# Mutations of a helical minibinder against ribosomal protein bL17

A histidine, set among charged and nonpolar side chains, distinguished this largely helical site on the target, the bacterial large ribosomal subunit protein bL17. All structures and binding outcomes described here were computed, not measured.

Target sequence: MRHSKKRNKLSRTASHRESLLSNLSKQLIEHERIKTSQAKAKAVKPEVEQLITLAKRGDLHARRQALATLHNDKFIVHKLFDEVAPRYATRPGGYTRIIKLGPRRSDSTEMVYLELV

Starting binder, 70 residues: GEEPLSEEEEERLRQEIIASMKIYHKMAFPRMLREAAEANGGEGEATPEQEAAIRELLESLLSAGIAKLQ

The two are predicted to dock like this:
């Protein structure tokens, strides 16, 4: 772990990370099961679960907020609000699960499936 | 962006979302029919009963979604 006074590099890295997590969230909502590293899945899981909770409200404010988070991707927002969230109307939480697949051959990264319950 | 919208802007956005939602539901219908046909073991197509149930479900979801926007 490196500590540095050069904070501008961390700002660009944080923006790239936010974009990566948003893209993974969209992939999970669209495909309902994705294969990714364990680290990415653990980062994405609370984000997607928060989006599903937001979508269960279904009001105008919730849709504005989801559109902003998902970079105005209307197709993903419609799937989230109109198909995915209704499945969980009576479930209070726990909308995703992580299934461990073990290390991948190339670099031993722990791989998982992240999927909608 | 959480800037307040005027009532006119909110209504315009609400109507845009409803119009887009109707298009999305029309696109979802054939996909759900294919999923039902696959669940039948791959022979033939969705049954008339499955088609009616999917149509009713999509109408119900659309109606509920519009109501939440009011």
């Amino acid at each position: 772990m490196r500590h540095s006074k050069k904070r501008n590099k961390l700002s660009r890295t944080a923006s790239h990370r936010e974009s990566l997590l948003s893209n993974l969230s969209k992939q999970l909502i669209e495909h309902e099961r994705i294969k990714t590293s364990q680290a990415k899945a653990k980062a994405v899981k609370p984000e997607v679960e928060q989006l599903i909770t937001l979508a269960k409200r279904g009001d105008l404010h919730a849709r504005r907020q989801a559109l902003a988070t998902l970079h105005n991707d209307k197709f993903i927002v419609h799937k989230l609000f109109d198909e995915v969230a209704p499945r969980y109307a009576t479930r209070p939480g726990g909308y995703t699960r992580i299934i461990k697949l073990g290390p991948r051959r190339s670099d031993s990264t722990e791989m998982v499936y992240l999927e909608l319950v | 962006g959480e800037e307040p919208l005027s009532e006119e802007e909110e209504e315009r956005l609400r109507q845009e979302i409803i119009a887009s939602m109707k298009i999305y539901h029309k696109m979802a219908f054939p996909r759900m029919l294919r999923e039902a046909a696959e669940a039948n073991g791959g022979e033939g197509e969705a049954t008339p009963e499955q088609e009616a149930a999917i149509r009713e479900l999509l109408e119900s979801l659309l109606s509920a979604g519009i109501a939440k926007l009011q």

Helix 1 of the binder lay across target L60, H78 and E83, its N-terminal loop met target R64, and helix 2 reached target G58 and P86. Each binder mutant was made from and compared with the reference, the best design so far. Mutations were carried forward only where stated.

## Mutant 1

Carrying L to D at position 5 and K to T at position 68, the binder was predicted to bind worse than the reference. Loop residue D5 left target R64, while T68 kept target G58 but lost the hydrogen bond to the target K56 backbone, probably for lack of reach.

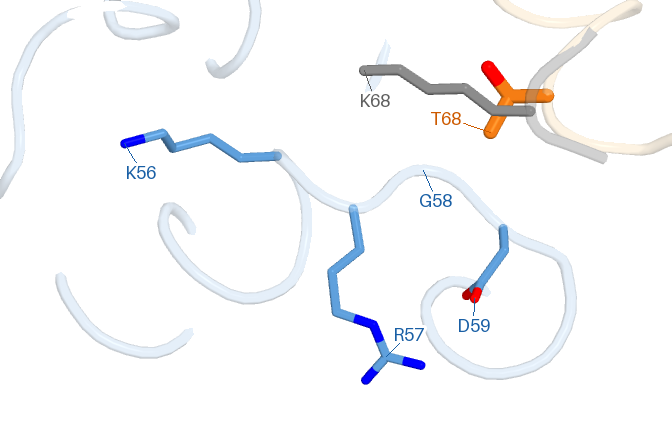
K to T at position 68, with the old side chain gray, the new one orange and target K56 to D59 blue. In every panel, a dashed line is a polar contact in that particular model; some don't hold up in repeat predictions, and the text doesn't count them.

## Mutant 2

Under G to D at position 1 and R to N at position 31, predicted binding was far worse. D1 only grazed target R64. In helix 1, the short, neutral N31 lost the salt bridge to target E83, the likelier cause.

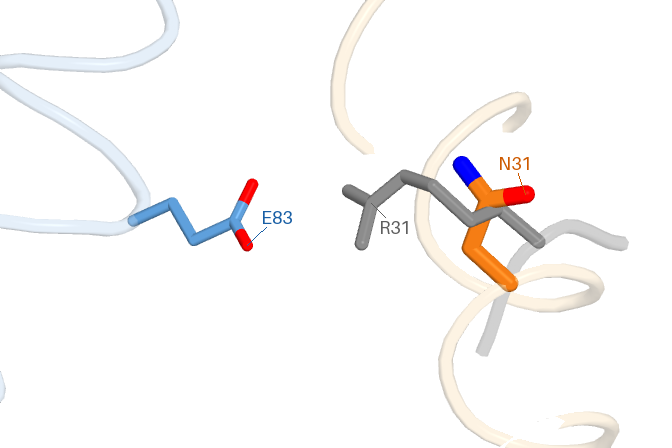
R to N at position 31, with target E83.

## Mutant 3

Predicted affinity for E to L at position 2 and I to M at position 17 was improved, making this the reference. Where glutamate had scarcely met the target, L2 rested on target R64 and Q65, presumably along their aliphatic stems. M17 kept target R63 and added L60.

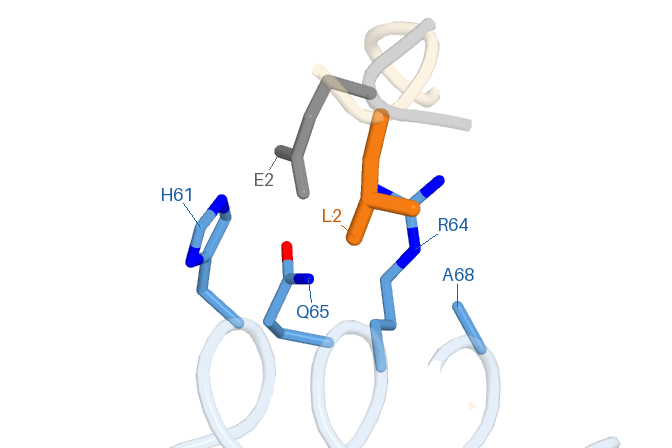
E to L at position 2, with target H61, R64, Q65 and A68.

## Mutant 4

Carrying L to W at position 2 and S to T at position 20, the binder was expected to bind far worse. W2 exchanged target R64 and Q65 for H61, perhaps being too bulky for leucine's place. T20 preserved the hydrogen bond to target H78.

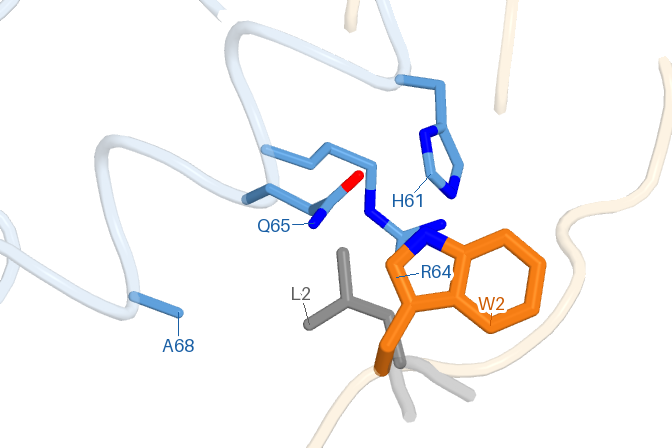
L to W at position 2, with target H61, R64, Q65 and A68.

## Mutant 5

Under L to E at position 13 and M to A at position 17, modelled binding was worse. E13 gained a salt bridge to target R64, but A17 left target L60 and only brushed R63. The charge pair apparently could not offset the lost packing in helix 1.

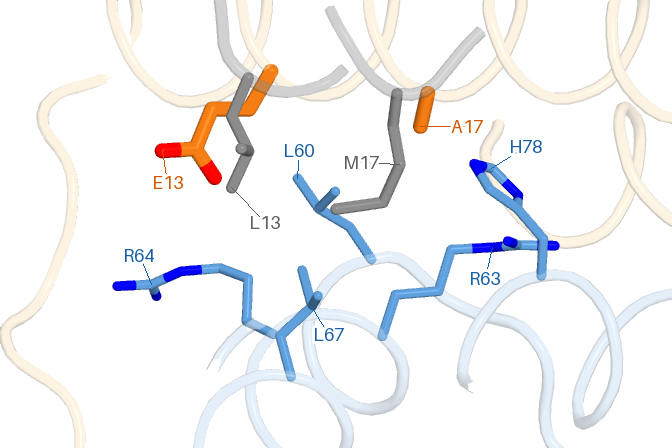
L to E at position 13 and M to A at position 17, with target L60, R63 and R64.

## Mutant 6

Computed affinity for L to M at position 2 and K to Y at position 68 was essentially unaltered. M2 retained leucine's partners. Y68 traded the hydrogen bond to the target K56 backbone for packing against target R57, possibly an even exchange.

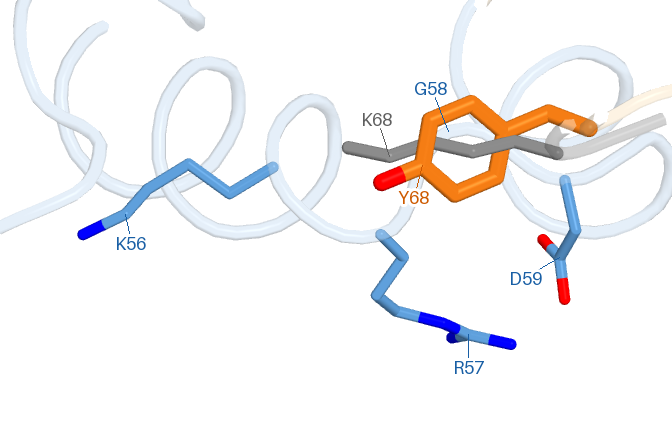
K to Y at position 68, with target K56 to D59.

## Mutant 7

Carrying L to F at position 13 and E to A at position 56, the binder was predicted to bind better and became the reference. F13 kept target L60 and R64 and also reached L67. Neither residue at position 56 made steady contact, so the ring's wider nonpolar coverage seemed the likelier explanation.

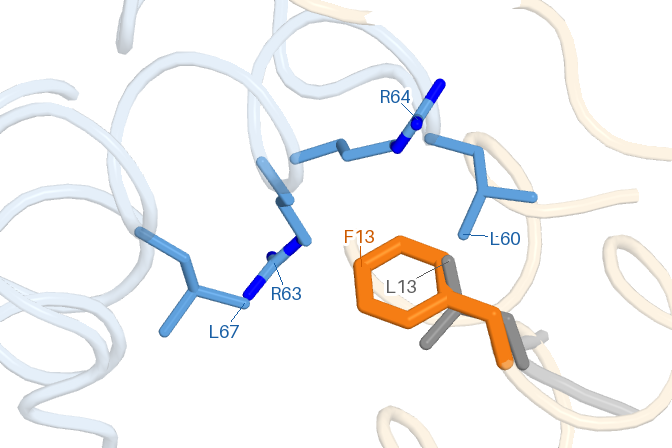
L to F at position 13, with target L60, R63, R64 and L67.

## Mutant 8

Under L to E at position 2 and L to Y at position 61, predicted binding was worse. E2 gave up the packing against target R64 and Q65. In helix 2, Y61 spread from target P86 onto D82 and E83, without a net benefit.

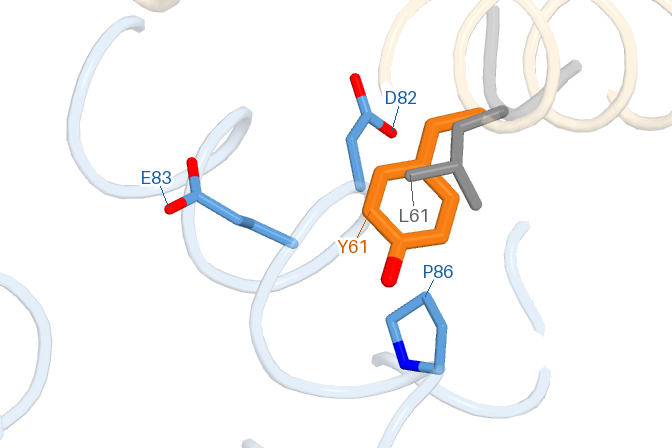
L to Y at position 61, with target D82, E83 and P86.

## Mutant 9

Modelled affinity for M to Y at position 21 and L to W at position 69 was severely compromised. Y21 left target R63 and hydrogen-bonded to target D82, against which binder H25 no longer packed. W69 lost target D59. The larger rings may have crowded the interface.

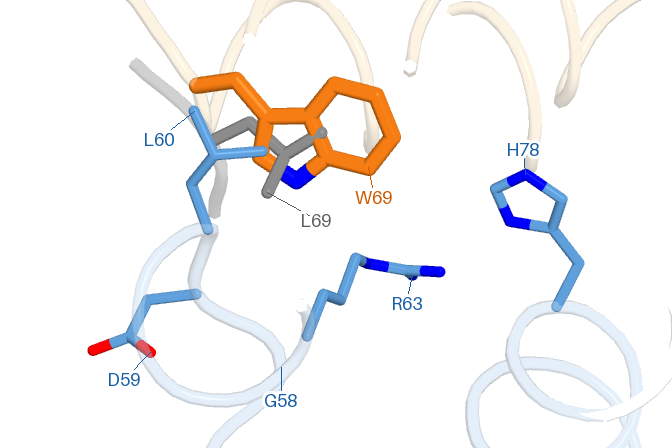
L to W at position 69, with target D59, L60 and R63.

## Mutant 10

Carrying L to A at position 2 and R to Y at position 31, the binder was expected to bind far worse. The small A2 lost target Q65 and merely skimmed R64. Uncharged Y31 forfeited the salt bridge to target E83, again suggesting that this pair mattered.

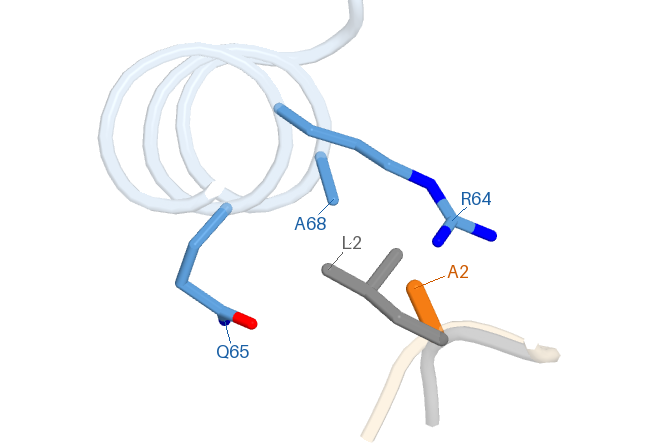
L to A at position 2, with target R64, Q65 and A68.

## Mutant 11

Under L to W at position 5 and L to D at position 69, computed binding was worse. W5 stayed against target R64, but D69 lost leucine's hold on target D59, L60 and R63. A carboxylate probably suited this partly nonpolar, partly acidic spot poorly.

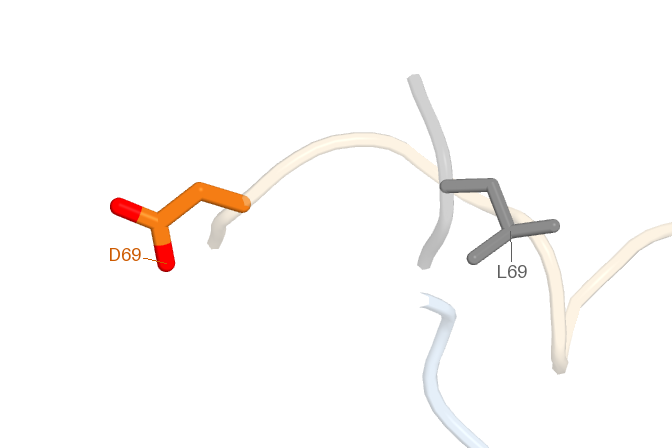
L to D at position 69, with the old binder laid onto the new pose and no target residue near enough to draw.

## Mutant 12

Predicted affinity for E to P at position 3 and L to N at position 61 was improved, and this mutant became the reference. P3 kept the backbone hydrogen bond to target R64 and may have stiffened the loop. N61 remained against target P86 while adding a hydrogen bond to the target D82 backbone.

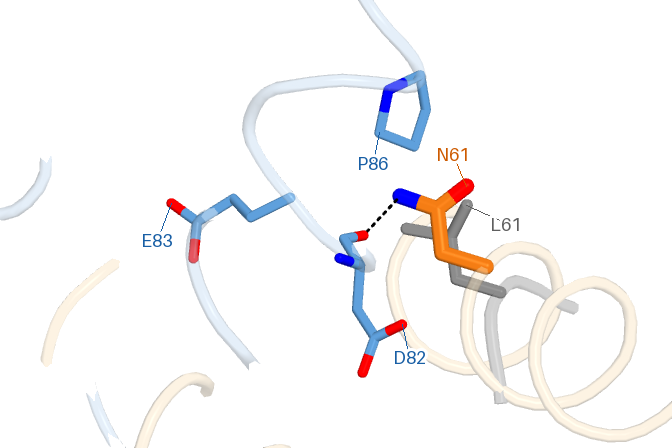
L to N at position 61, with target D82, E83 and P86.

## Mutant 13

Carrying L to F at position 5 and N to G at position 61, the binder was predicted to bind worse. F5 still lay on target R64. G61, lacking a side chain, lost target D82 and P86 and may also have loosened helix 2.

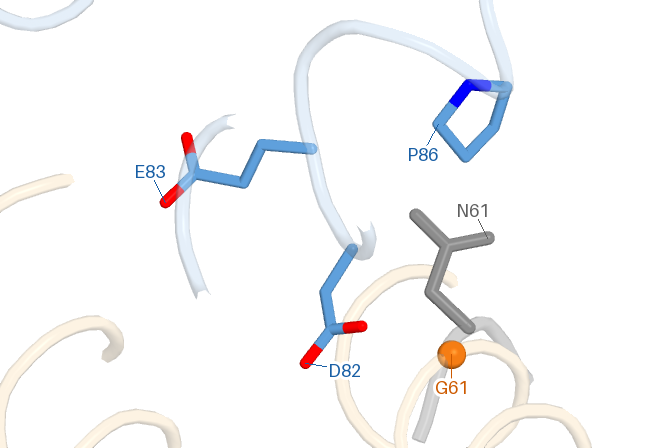
N to G at position 61, with target D82, E83 and P86.

## Mutant 14

Under R to E at position 14 and M to F at position 21, modelled binding was far worse. E14 kept target L60 despite the reversed charge. F21 shifted from target R63 to D82, and binder H25 lost its packing there, as with tyrosine, suggesting that rings fitted poorly.

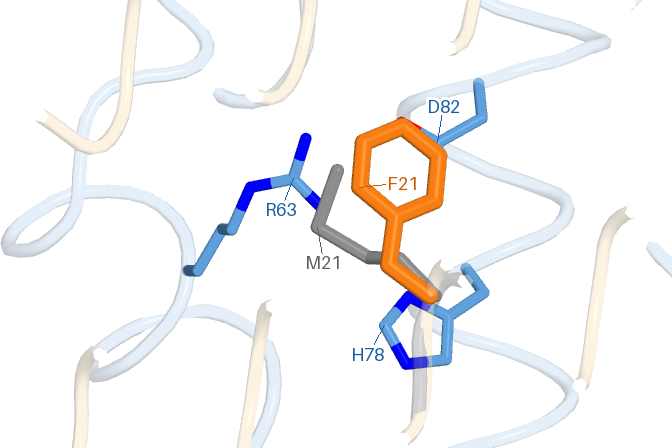
M to F at position 21, with target R63, H78 and D82.

## Mutant 15

Computed affinity for F to R at position 13 and Y to V at position 24 was severely compromised. The binder could not be placed reliably, leaving the new contacts unknown. Arginine may have repelled target R64, and valine probably could not replace tyrosine's packing on target F75, H78 and K79 or its hydrogen bond to E83.

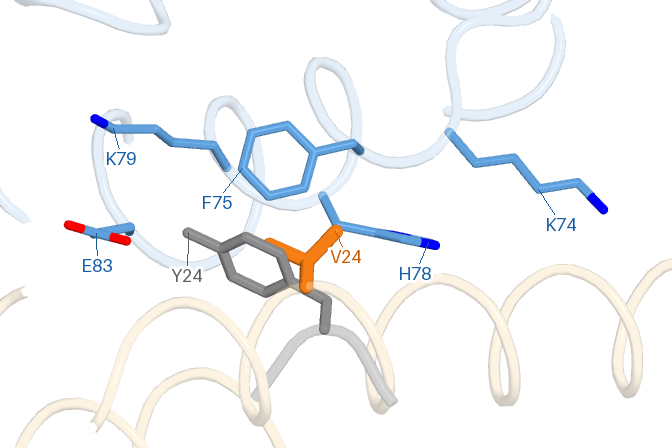
Y to V at position 24, laid onto the earlier design's pose, with target F75, H78, K79 and E83.

## Mutant 16

Carrying F to D at position 13 and M to Q at position 21, the binder was expected to bind far worse. D13 formed a salt bridge with target R64 but lost L60 and L67. Q21 hydrogen-bonded to target D82 but lost R63. Polar contacts seemed poor substitutes for packing here.

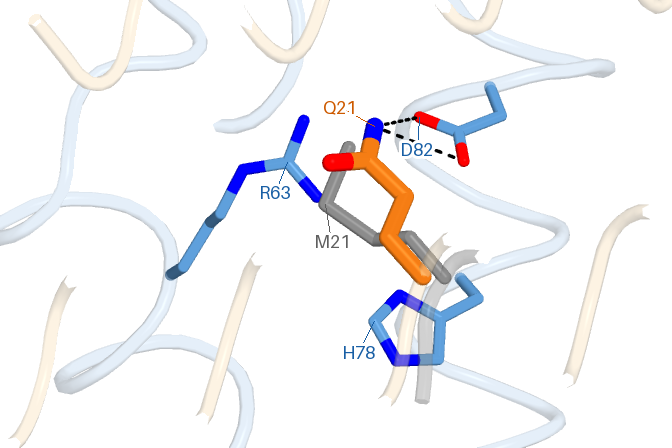
M to Q at position 21, with target R63, H78 and D82.

## Mutant 17

Under N to D at position 61 and K to Q at position 68, predicted binding was worse. D61 lost target P86 and the hydrogen bond to D82, plausibly because it lacked the amide donor and faced a like charge. Q68 moved its hydrogen bond from target K56 to R63.

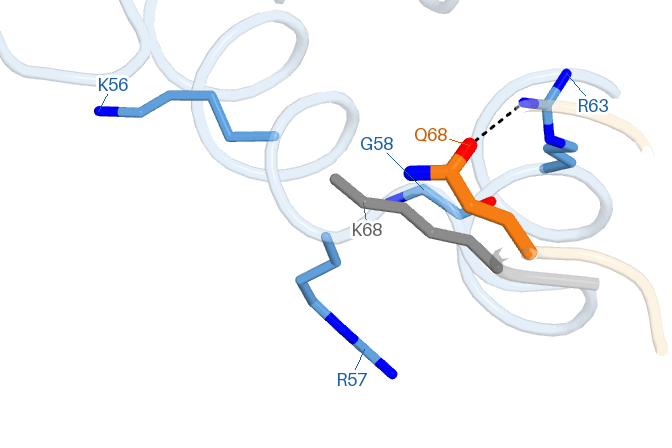
K to Q at position 68, with target K56, R57, G58 and R63.

## The best design and what the target favored

Mutant 12 was the best overall, with a confidently modelled interface and far better predicted binding than the start. It combined the mutations of mutants 3, 7 and 12.

Final sequence: GLPPLSEEEEERFRQEMIASMKIYHKMAFPRMLREAAEANGGEGEATPEQEAAIRALLESNLSAGIAKLQ

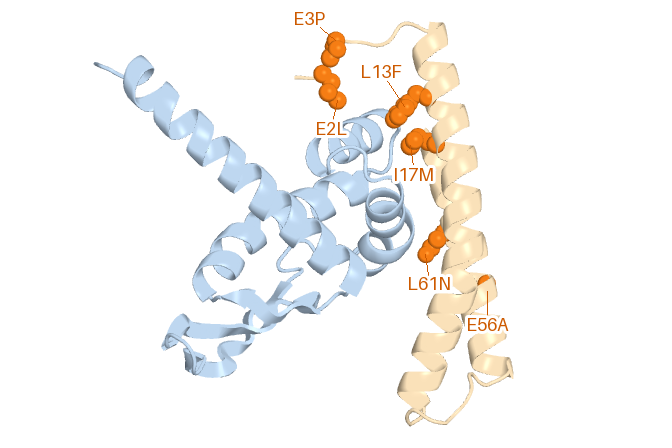
The final complex, with the target pale blue, the binder pale orange and side chains that differ from the start as orange spheres.

Because mutations came in pairs, preferences at single positions remained inferences. Around target L60, R63, R64 and L67, the predictions favored nonpolar binder side chains: leucine or methionine at position 2, phenylalanine at 13, methionine at 17 and 21, and leucine at 5 and 69, with proline at 3 in the loop. Around target H78, D82 and E83, they favored hydrogen bonds and complementary charge: a small hydroxyl side chain at position 20, tyrosine at 24, histidine at 25 (never varied), arginine at 31 and asparagine at 61.

The predictions argued against rings or glutamine at position 21, tryptophan or alanine at 2, and loss of the positive charge at 31 or the amide at 61. They also disfavored acidic residues in place of nonpolar ones, even where a salt bridge to a target arginine resulted.